# Side-chain lessons from a nanobody against a Nocardioides anti-sigma factor

Target, the anti-sigma factor or possibly one domain of it: MTTLDDRSPAATTTAQVRMSVPADSAFVYVLRSTAASMAARLDFTLDDIEDLRIAVGEAAALLVASATPGADLECTFAVTPGEVNVTLSTPSDVPLAVVTDSFAWQVLTTLTTSCTSTHDAGFAVVNLQVNSILPPEPQGTVA

Starting nanobody: DVQLVESGGGLVQPGGSLRLSCAASESILRHYTIAWYRQGPGEQRELVAVIFRRDRTLYADSVKGRFTISRDNAKNMVYLLMSNLRPEDTAVYYCNRYEDEPWGQGTQVTVSS

This is the structural model for those sequences.
Amino acid sequence: MTTLDDRSPAATTTAQVRMSVPADSAFVYVLRSTAASMAARLDFTLDDIEDLRIAVGEAAALLVASATPGADLECTFAVTPGEVNVTLSTPSDVPLAVVTDSFAWQVLTTLTTSCTSTHDAGFAVVNLQVNSILPPEPQGTVA
Amino acid sequence: DVQLVESGGGLVQPGGSLRLSCAASESILRHYTIAWYRQGPGEQRELVAVIFRRDRTLYADSVKGRFTISRDNAKNMVYLLMSNLRPEDTAVYYCNRYEDEPWGQGTQVTVSS
């Protein structure tokens, strides 16, 4: 059972799930299934669930391909109204340009509102953002 | 629980054209990303083309400019139009929901003189 422990940061995120799997293609289904399950609980459309499932799978596959042998893949799903952010990371010595030249990266840029990759301190990191088709109305500025 | 059936394969000469069809059993196409794959003799199955919802498309480099994937949601059909065919395009072609358990029977395309 994966449980988030509230350490009382001043976070505005409504829900967060963190998980770790071996950086191996055999475990990508776990990440994909978790993403779909979370989106299904959050009033995301079938279209948005499909896009998120594919994006998480592609990002995971990219990182698995670049991971150092025996590494784990860390994944954080953070949900706010109308938006899902996914951060995936794994130990890697592979330069960012190699990761971003792939067909998988083209799929990610097609399916997500935003995707970025960084390589910092021996870790490859992919961040994904998927928003609902309709932008949310600005709610926090209304008097 | 979605059934996708490939058809339209055949024997064609180099430089020829062929259109493959992928028929869906229900009205699923507007929600799903659909892909064509192929497997040549003694080779691994490879991705050929993808059509996303709202009809955005991506192609493998080996087929860009020669193949066109399209969809007709009213008929529950996805098509692969193959032009300027080469012997290396010889393969069994499969269609499936992208990244799903894909494996119908496929349709054979053979390009030879």
């Amino acid at each position: 059972m994966t449980t988030l422990d509230d350490r009382s940061p001043a976070a505005t995120t409504t829900a967060q799930v963190r998980m770790s799997v071996p950086a191996d293609s055999a475990f990508v289904y776990v990440l994909r299934s978790t993403a779909a399950s979370m989106a299904a609980r959050l009033d995301f459309t079938l279209d948005d669930i499909e896009d998120l499932r594919i994006a998480v799978g592609e990002a995971a596959a990219l990182l698995v391909a670049s991971a150092t042998p025996g590494a784990d893949l860390e994944c954080t799903f953070a949900v706010t109204p109308g938006e899902v952010n996914v951060t995936l990371s794994t130990p890697s010595d592979v330069p960012l340009a190699v990761v971003t030249d792939s067909f998988a990266w083209q799929v990610l840029t097609t399916l997500t509102t935003s995707c970025t990759s960084t390589h910092d301190a021996g870790f490859a990191v992919v961040n994904l953002q998927v928003n609902s088709i309709l932008p949310p109305e600005p709610q926090g500025t209304v008097a | 629980d979605v059934q996708l059936v490939e058809s339209g394969g055949g024997l064609v000469q180099p430089g020829g054209s062929l259109r493959l069809s992928c028929a869906a059993s229900e009205s699923i196409l507007r929600h799903y990303t659909i892909a064509w794959y192929r497997q040549g003799p003694g080779e691994q199955r490879e991705l050929v083309a993808v059509i996303f919802r709202r009809d955005r498309t991506l192609y493998a480099d080996s087929v860009k400019g020669r193949f066109t994937i399209s969809r007709d949601n009213a008929k529950n059909m996805v098509y692969l139009l193959m032009s300027n065919l080469r012997p290396e395009d010889t393969a069994v072609y499969y269609c499936n929901r992208y990244e799903d358990e894909p494996w119908g029977q496929g349709t054979q395309v053979t390009v030879s003189s």

The mostly helical site combined an acidic stretch (D47, D48, E50, D51), a hydrophobic patch (F103, V107, T110, L111), and I54 with charged R32, R53 and E58 nearby. Numbering is sequential along each chain, not an antibody scheme. Every structure and binding outcome here was computed, and none was measured. Each step modified the parent, the best design up to then.

## Step 1: F52H and L58F

F52H with L58F loosened the nanobody's predicted hold. In CDR2, F52 had rested on target V107, T110 and L111; histidine kept only L111 and hydrogen-bonded to D51. F58 retained target F103 and V107 but lost Q106. Poorer hydrophobic coverage may explain the result, and the parent stayed.

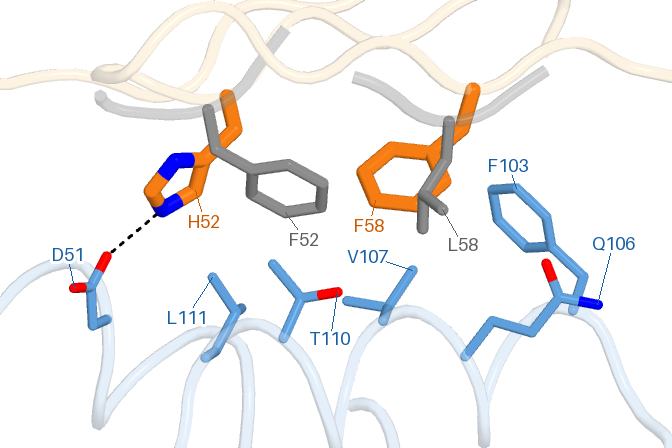
F52H and L58F near target D51, F103, V107 and L111, with old side chains gray, new ones orange and target residues blue. These views use one predicted model apiece and draw its polar contacts as dashes; only those that persist from model to model count as bonds in the text.

## Step 2: F52W and Y59H

With F52W and Y59H, modelled binding was far weaker. Binder Y59 had only grazed target F103, and tryptophan may have been too bulky at 52, but no reliable pose emerged to check this. Neither was kept.

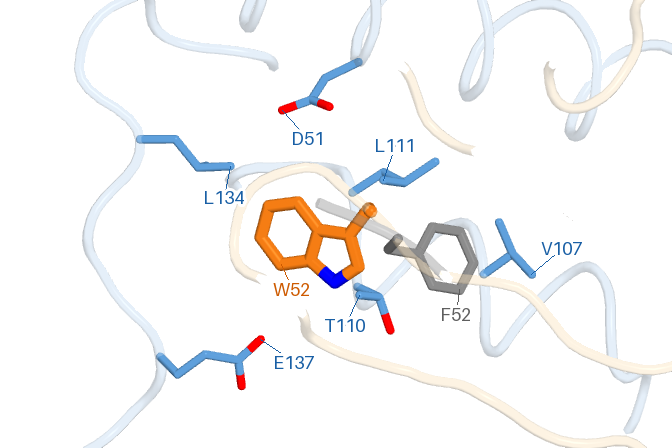
F52W with target D51, V107, T110 and L111.

## Step 3: D100G

D100G was predicted to enhance binding and entered the parent. Neither residue at this CDR3 position touched the target steadily, and binder T33 lost its backbone hydrogen bond to target E50, so the contacts did not explain the gain.

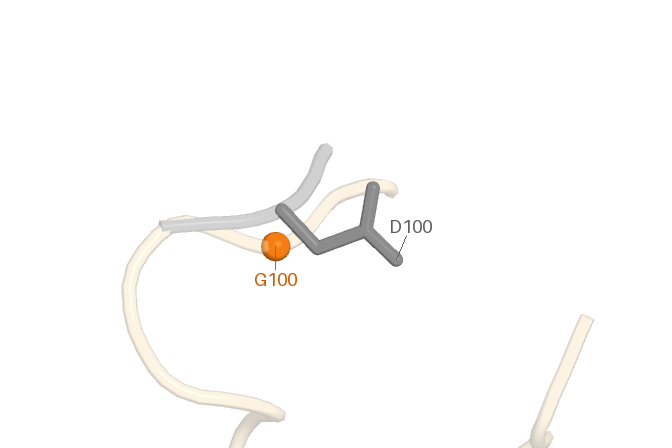
D100G, with no target residue close enough to draw.

## Step 4: R53V and R54K

R53V with R54K tightened the computed hold, and both were carried forward. Binder R53 had formed salt bridges with target D47, D48 and D51; valine instead packed against D47 and E50. Lysine took over D48 and D51, whereas R54 had merely brushed target L134. The T33 backbone bond also returned. CDR2 perhaps suited this division of packing and charge, though neither substitution was isolated.

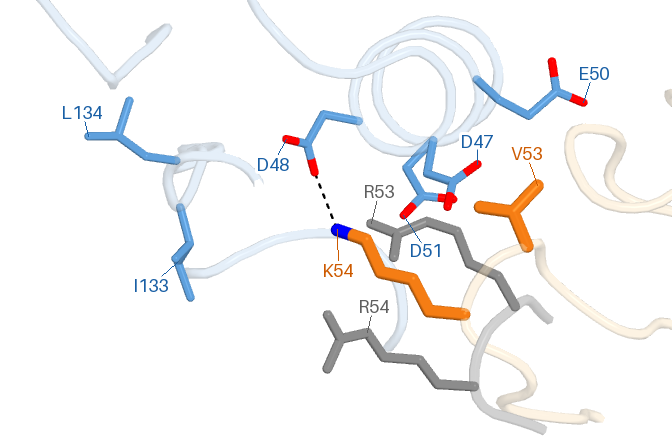
R53V and R54K with target D47, D48, E50 and D51.

## Step 5: R56L and E99Q

The R56L and E99Q variant was expected to bind much like the parent, which stayed. Leucine still lay against target T110 but lost arginine's hydrogen bond to its backbone. In CDR3, glutamine gave up a salt bridge to target R32 and hydrogen-bonded to E58 and the I54 backbone.

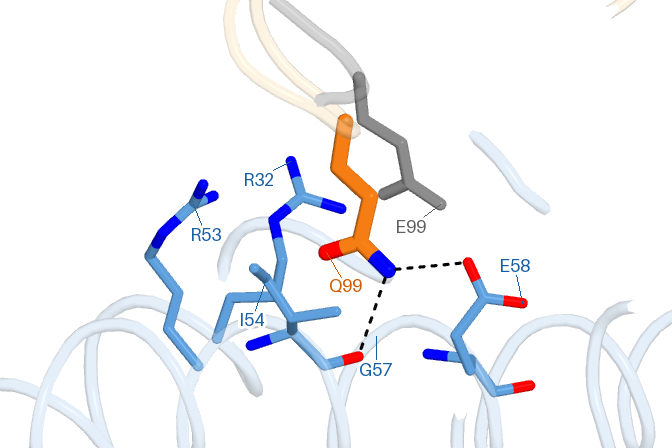
E99Q with target R32, I54, G57 and E58.

## Step 6: E99Q

E99Q alone did essentially nothing to predicted binding and was not adopted. Losing the bridge to target R32 plausibly offset relief from repulsion by E58 and the new bonds to E58 and I54. Comparison with step 5 suggested that R56L had mattered little too.

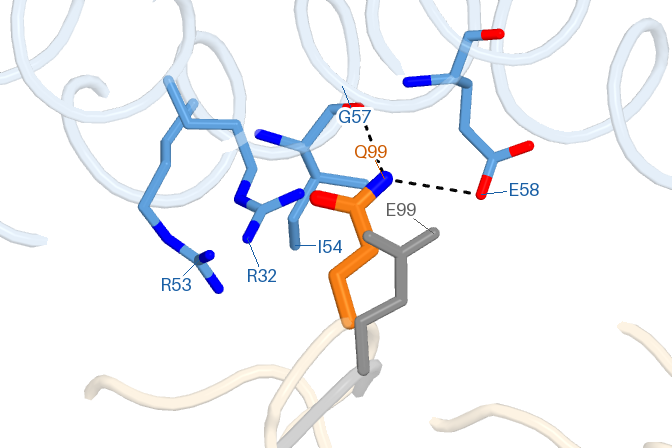
E99Q beside target R32, R53, I54 and E58.

## Step 7: F52N and Y98N

F52N with Y98N left the modelled hold far looser, and both were dropped. N52 hydrogen-bonded to target D51 but lost V107 and T110. In CDR3, N98 kept tyrosine's hydrogen bond to target E58 without packing against it. The pose shifted, breaking the links from binder H31 to D47 and E99 to R32. Small polar groups apparently could not replace both rings.

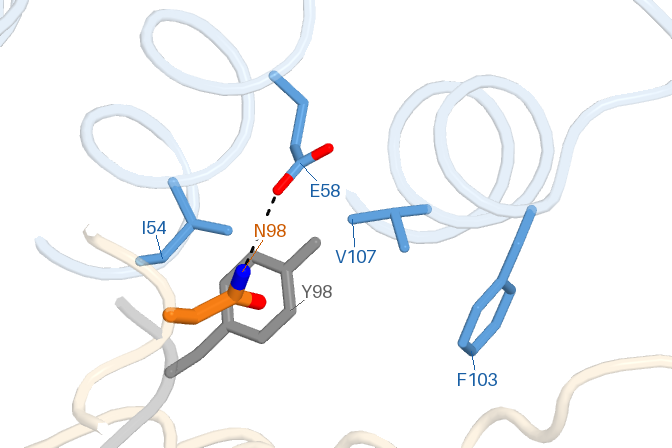
Y98N with target I54, E58, F103 and V107.

## Step 8: R97F

With R97F, the nanobody was predicted to bind about as before, so the parent stood. This CDR3 arginine had paired with target E50 while sitting near the like-charged target R53. Phenylalanine made no lasting contact, perhaps removing attraction and repulsion together.

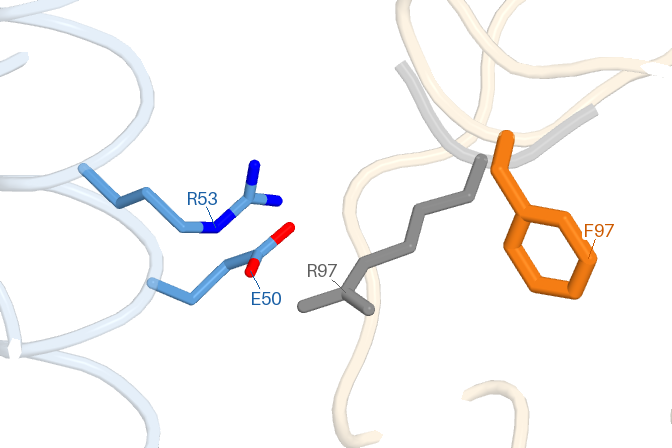
R97F with target E50 and R53.

## Step 9: R97D

R97D also had little effect on computed binding and was set aside. Aspartate put a negative charge near target E50, while binder R56 gained a bridge to D51 and F52 reached I54. These may have compensated, but position 97 appeared tolerant.

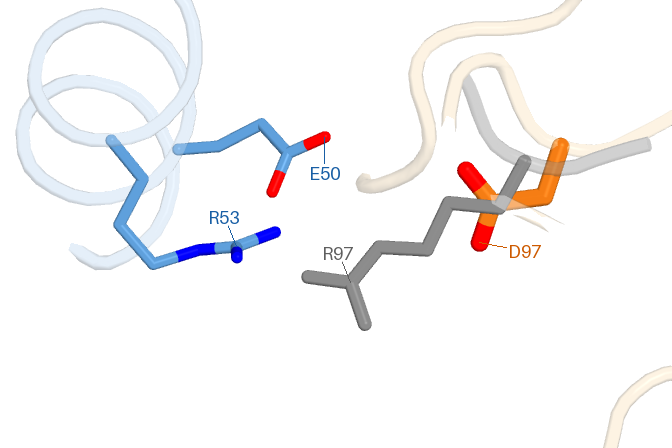
R97D beside target E50 and R53.

## Step 10: F52R and E99V

F52R with E99V made the predicted hold much looser, and neither was retained. They put a charge where the ring had met the hydrophobic patch and removed the partner of target R32. Without a dependable pose, the cause remained uncertain.

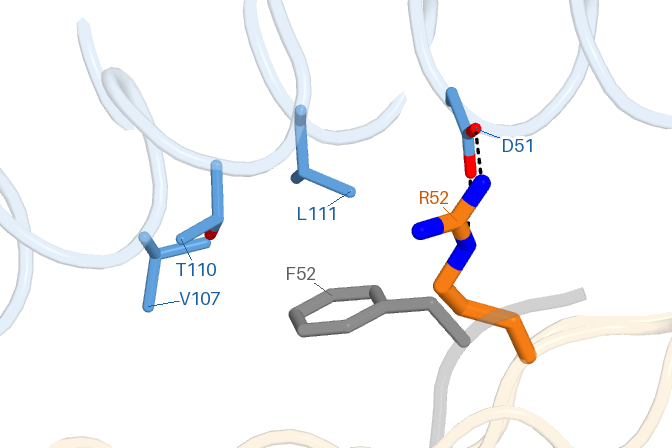
F52R with target D51, V107, T110 and L111.

## Step 11: K54L

The K54L variant bound about like the parent in the model and did not replace it. Leucine exchanged salt bridges to target D48 and D51 for packing on loop residue I133. Binder R56 picked up D51, possibly making the charge at 54 dispensable.

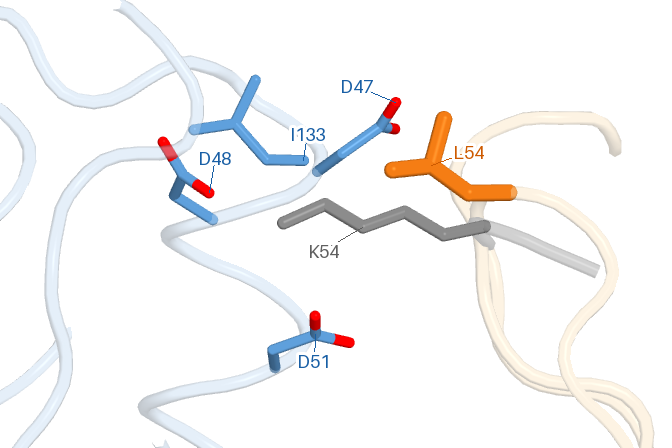
K54L with target D48, D51 and I133.

## Step 12: V53Y and E99D

V53Y with E99D sharply reduced predicted binding, and the parent stayed. Tyrosine packed against target D47 and D51 rather than D47 and E50, and binder K54 lost its salt bridges. The shorter D99 lost target R32 yet remained near E58, plausibly keeping the repulsion without the reward. Either substitution could have been responsible.

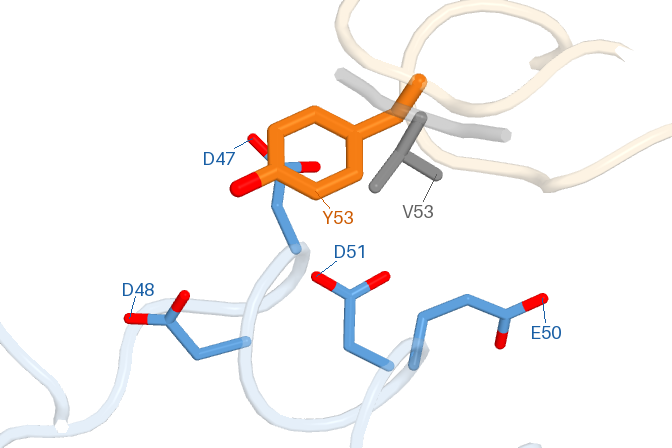
V53Y with target D47, D48, E50 and D51.

## Step 13: F52I and K54R

F52I with K54R loosened the computed hold and was not kept. R54 preserved the bridges to target D48 and D51 and added I133. Isoleucine touched only target L111, hinting that hydrophobicity without the ring's reach was insufficient, although the pairing prevented firm attribution.

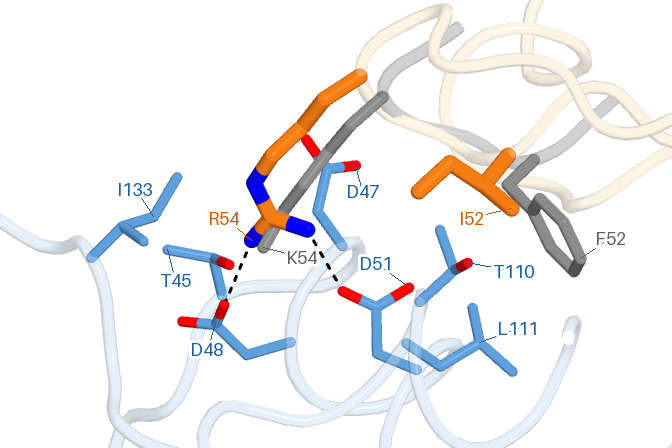
F52I and K54R with target D48, D51, L111 and I133.

## Step 14: F52G and E99D

With F52G and E99D, binding was predicted to be far weaker, and both were discarded. Glycine had no stable contact with the hydrophobic patch, and D99 again faced target E58 without bridging to R32. Both losses may have contributed.

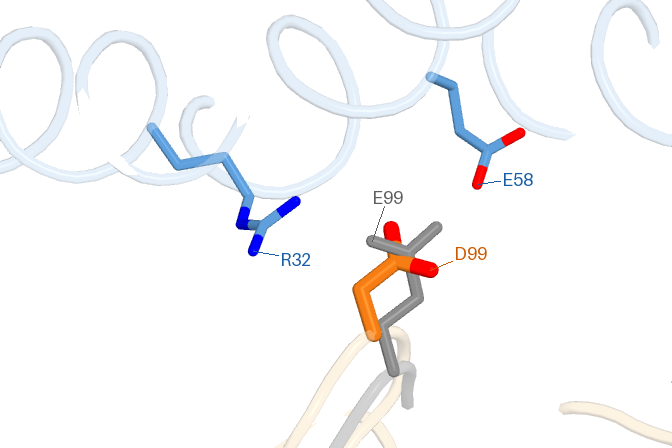
E99D with target R32 and E58.

## Step 15: T33S and E99Q

T33S with E99Q enhanced predicted binding, and both were kept. In CDR1, serine preserved the backbone bond to target E50 but vacated I54, which binder F52 now touched. Q99 bonded to target I54 and E58 as before, while binder R56 gained D51 and Y98 a backbone bond to target R53. Since E99Q alone had been neutral, serine probably helped, alone or with glutamine, perhaps by making room around I54.

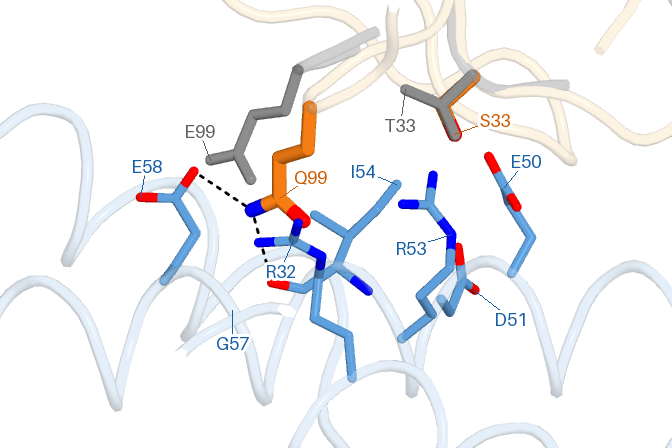
T33S and E99Q with target E50, R53, I54 and E58.

## The resulting design

The best design overall carried T33S, R53V, R54K, E99Q and D100G: DVQLVESGGGLVQPGGSLRLSCAASESILRHYSIAWYRQGPGEQRELVAVIFVKDRTLYADSVKGRFTISRDNAKNMVYLLMSNLRPEDTAVYYCNRYQGEPWGQGTQVTVSS

Its predicted binding was far better than the starting design's, with a confidently modelled interface.

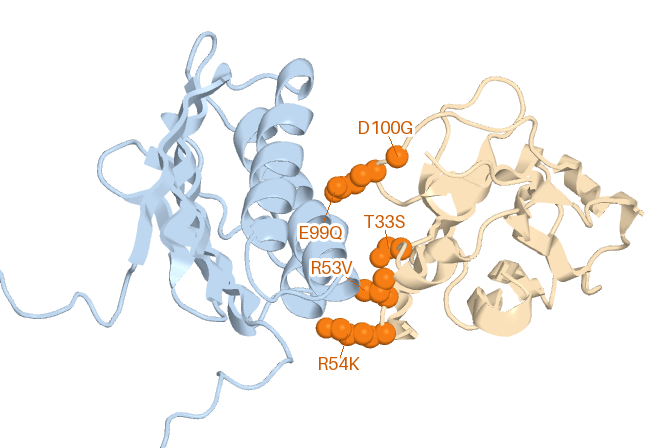
The final complex, with the target pale blue, the binder pale orange and side chains differing from the start as orange spheres.

## What the target wants

The predictions favored phenylalanine at binder position 52, spanning target I54, V107, T110 and L111. Every replacement fared worse, though each came with another substitution. Binder L47, V50 and L58 supplied nonpolar cover for target F103, and Y98 combined packing on I54 with hydrogen bonding to E58.

Along the acidic stretch, the favored binder had H31 bonding to D47, compact V53 against D47 and E50, and basic K54 and R56 facing D48 and D51. Individual charges at 54, 56 and 97 appeared replaceable. Small S33 together with neutral, polar Q99 was preferred, as was glycine at 100 for reasons unresolved.

The predictions argued for avoiding replacement of F52 and, with the same caveat about paired substitutions, tyrosine at 53, asparagine at 98 and aspartate at 99.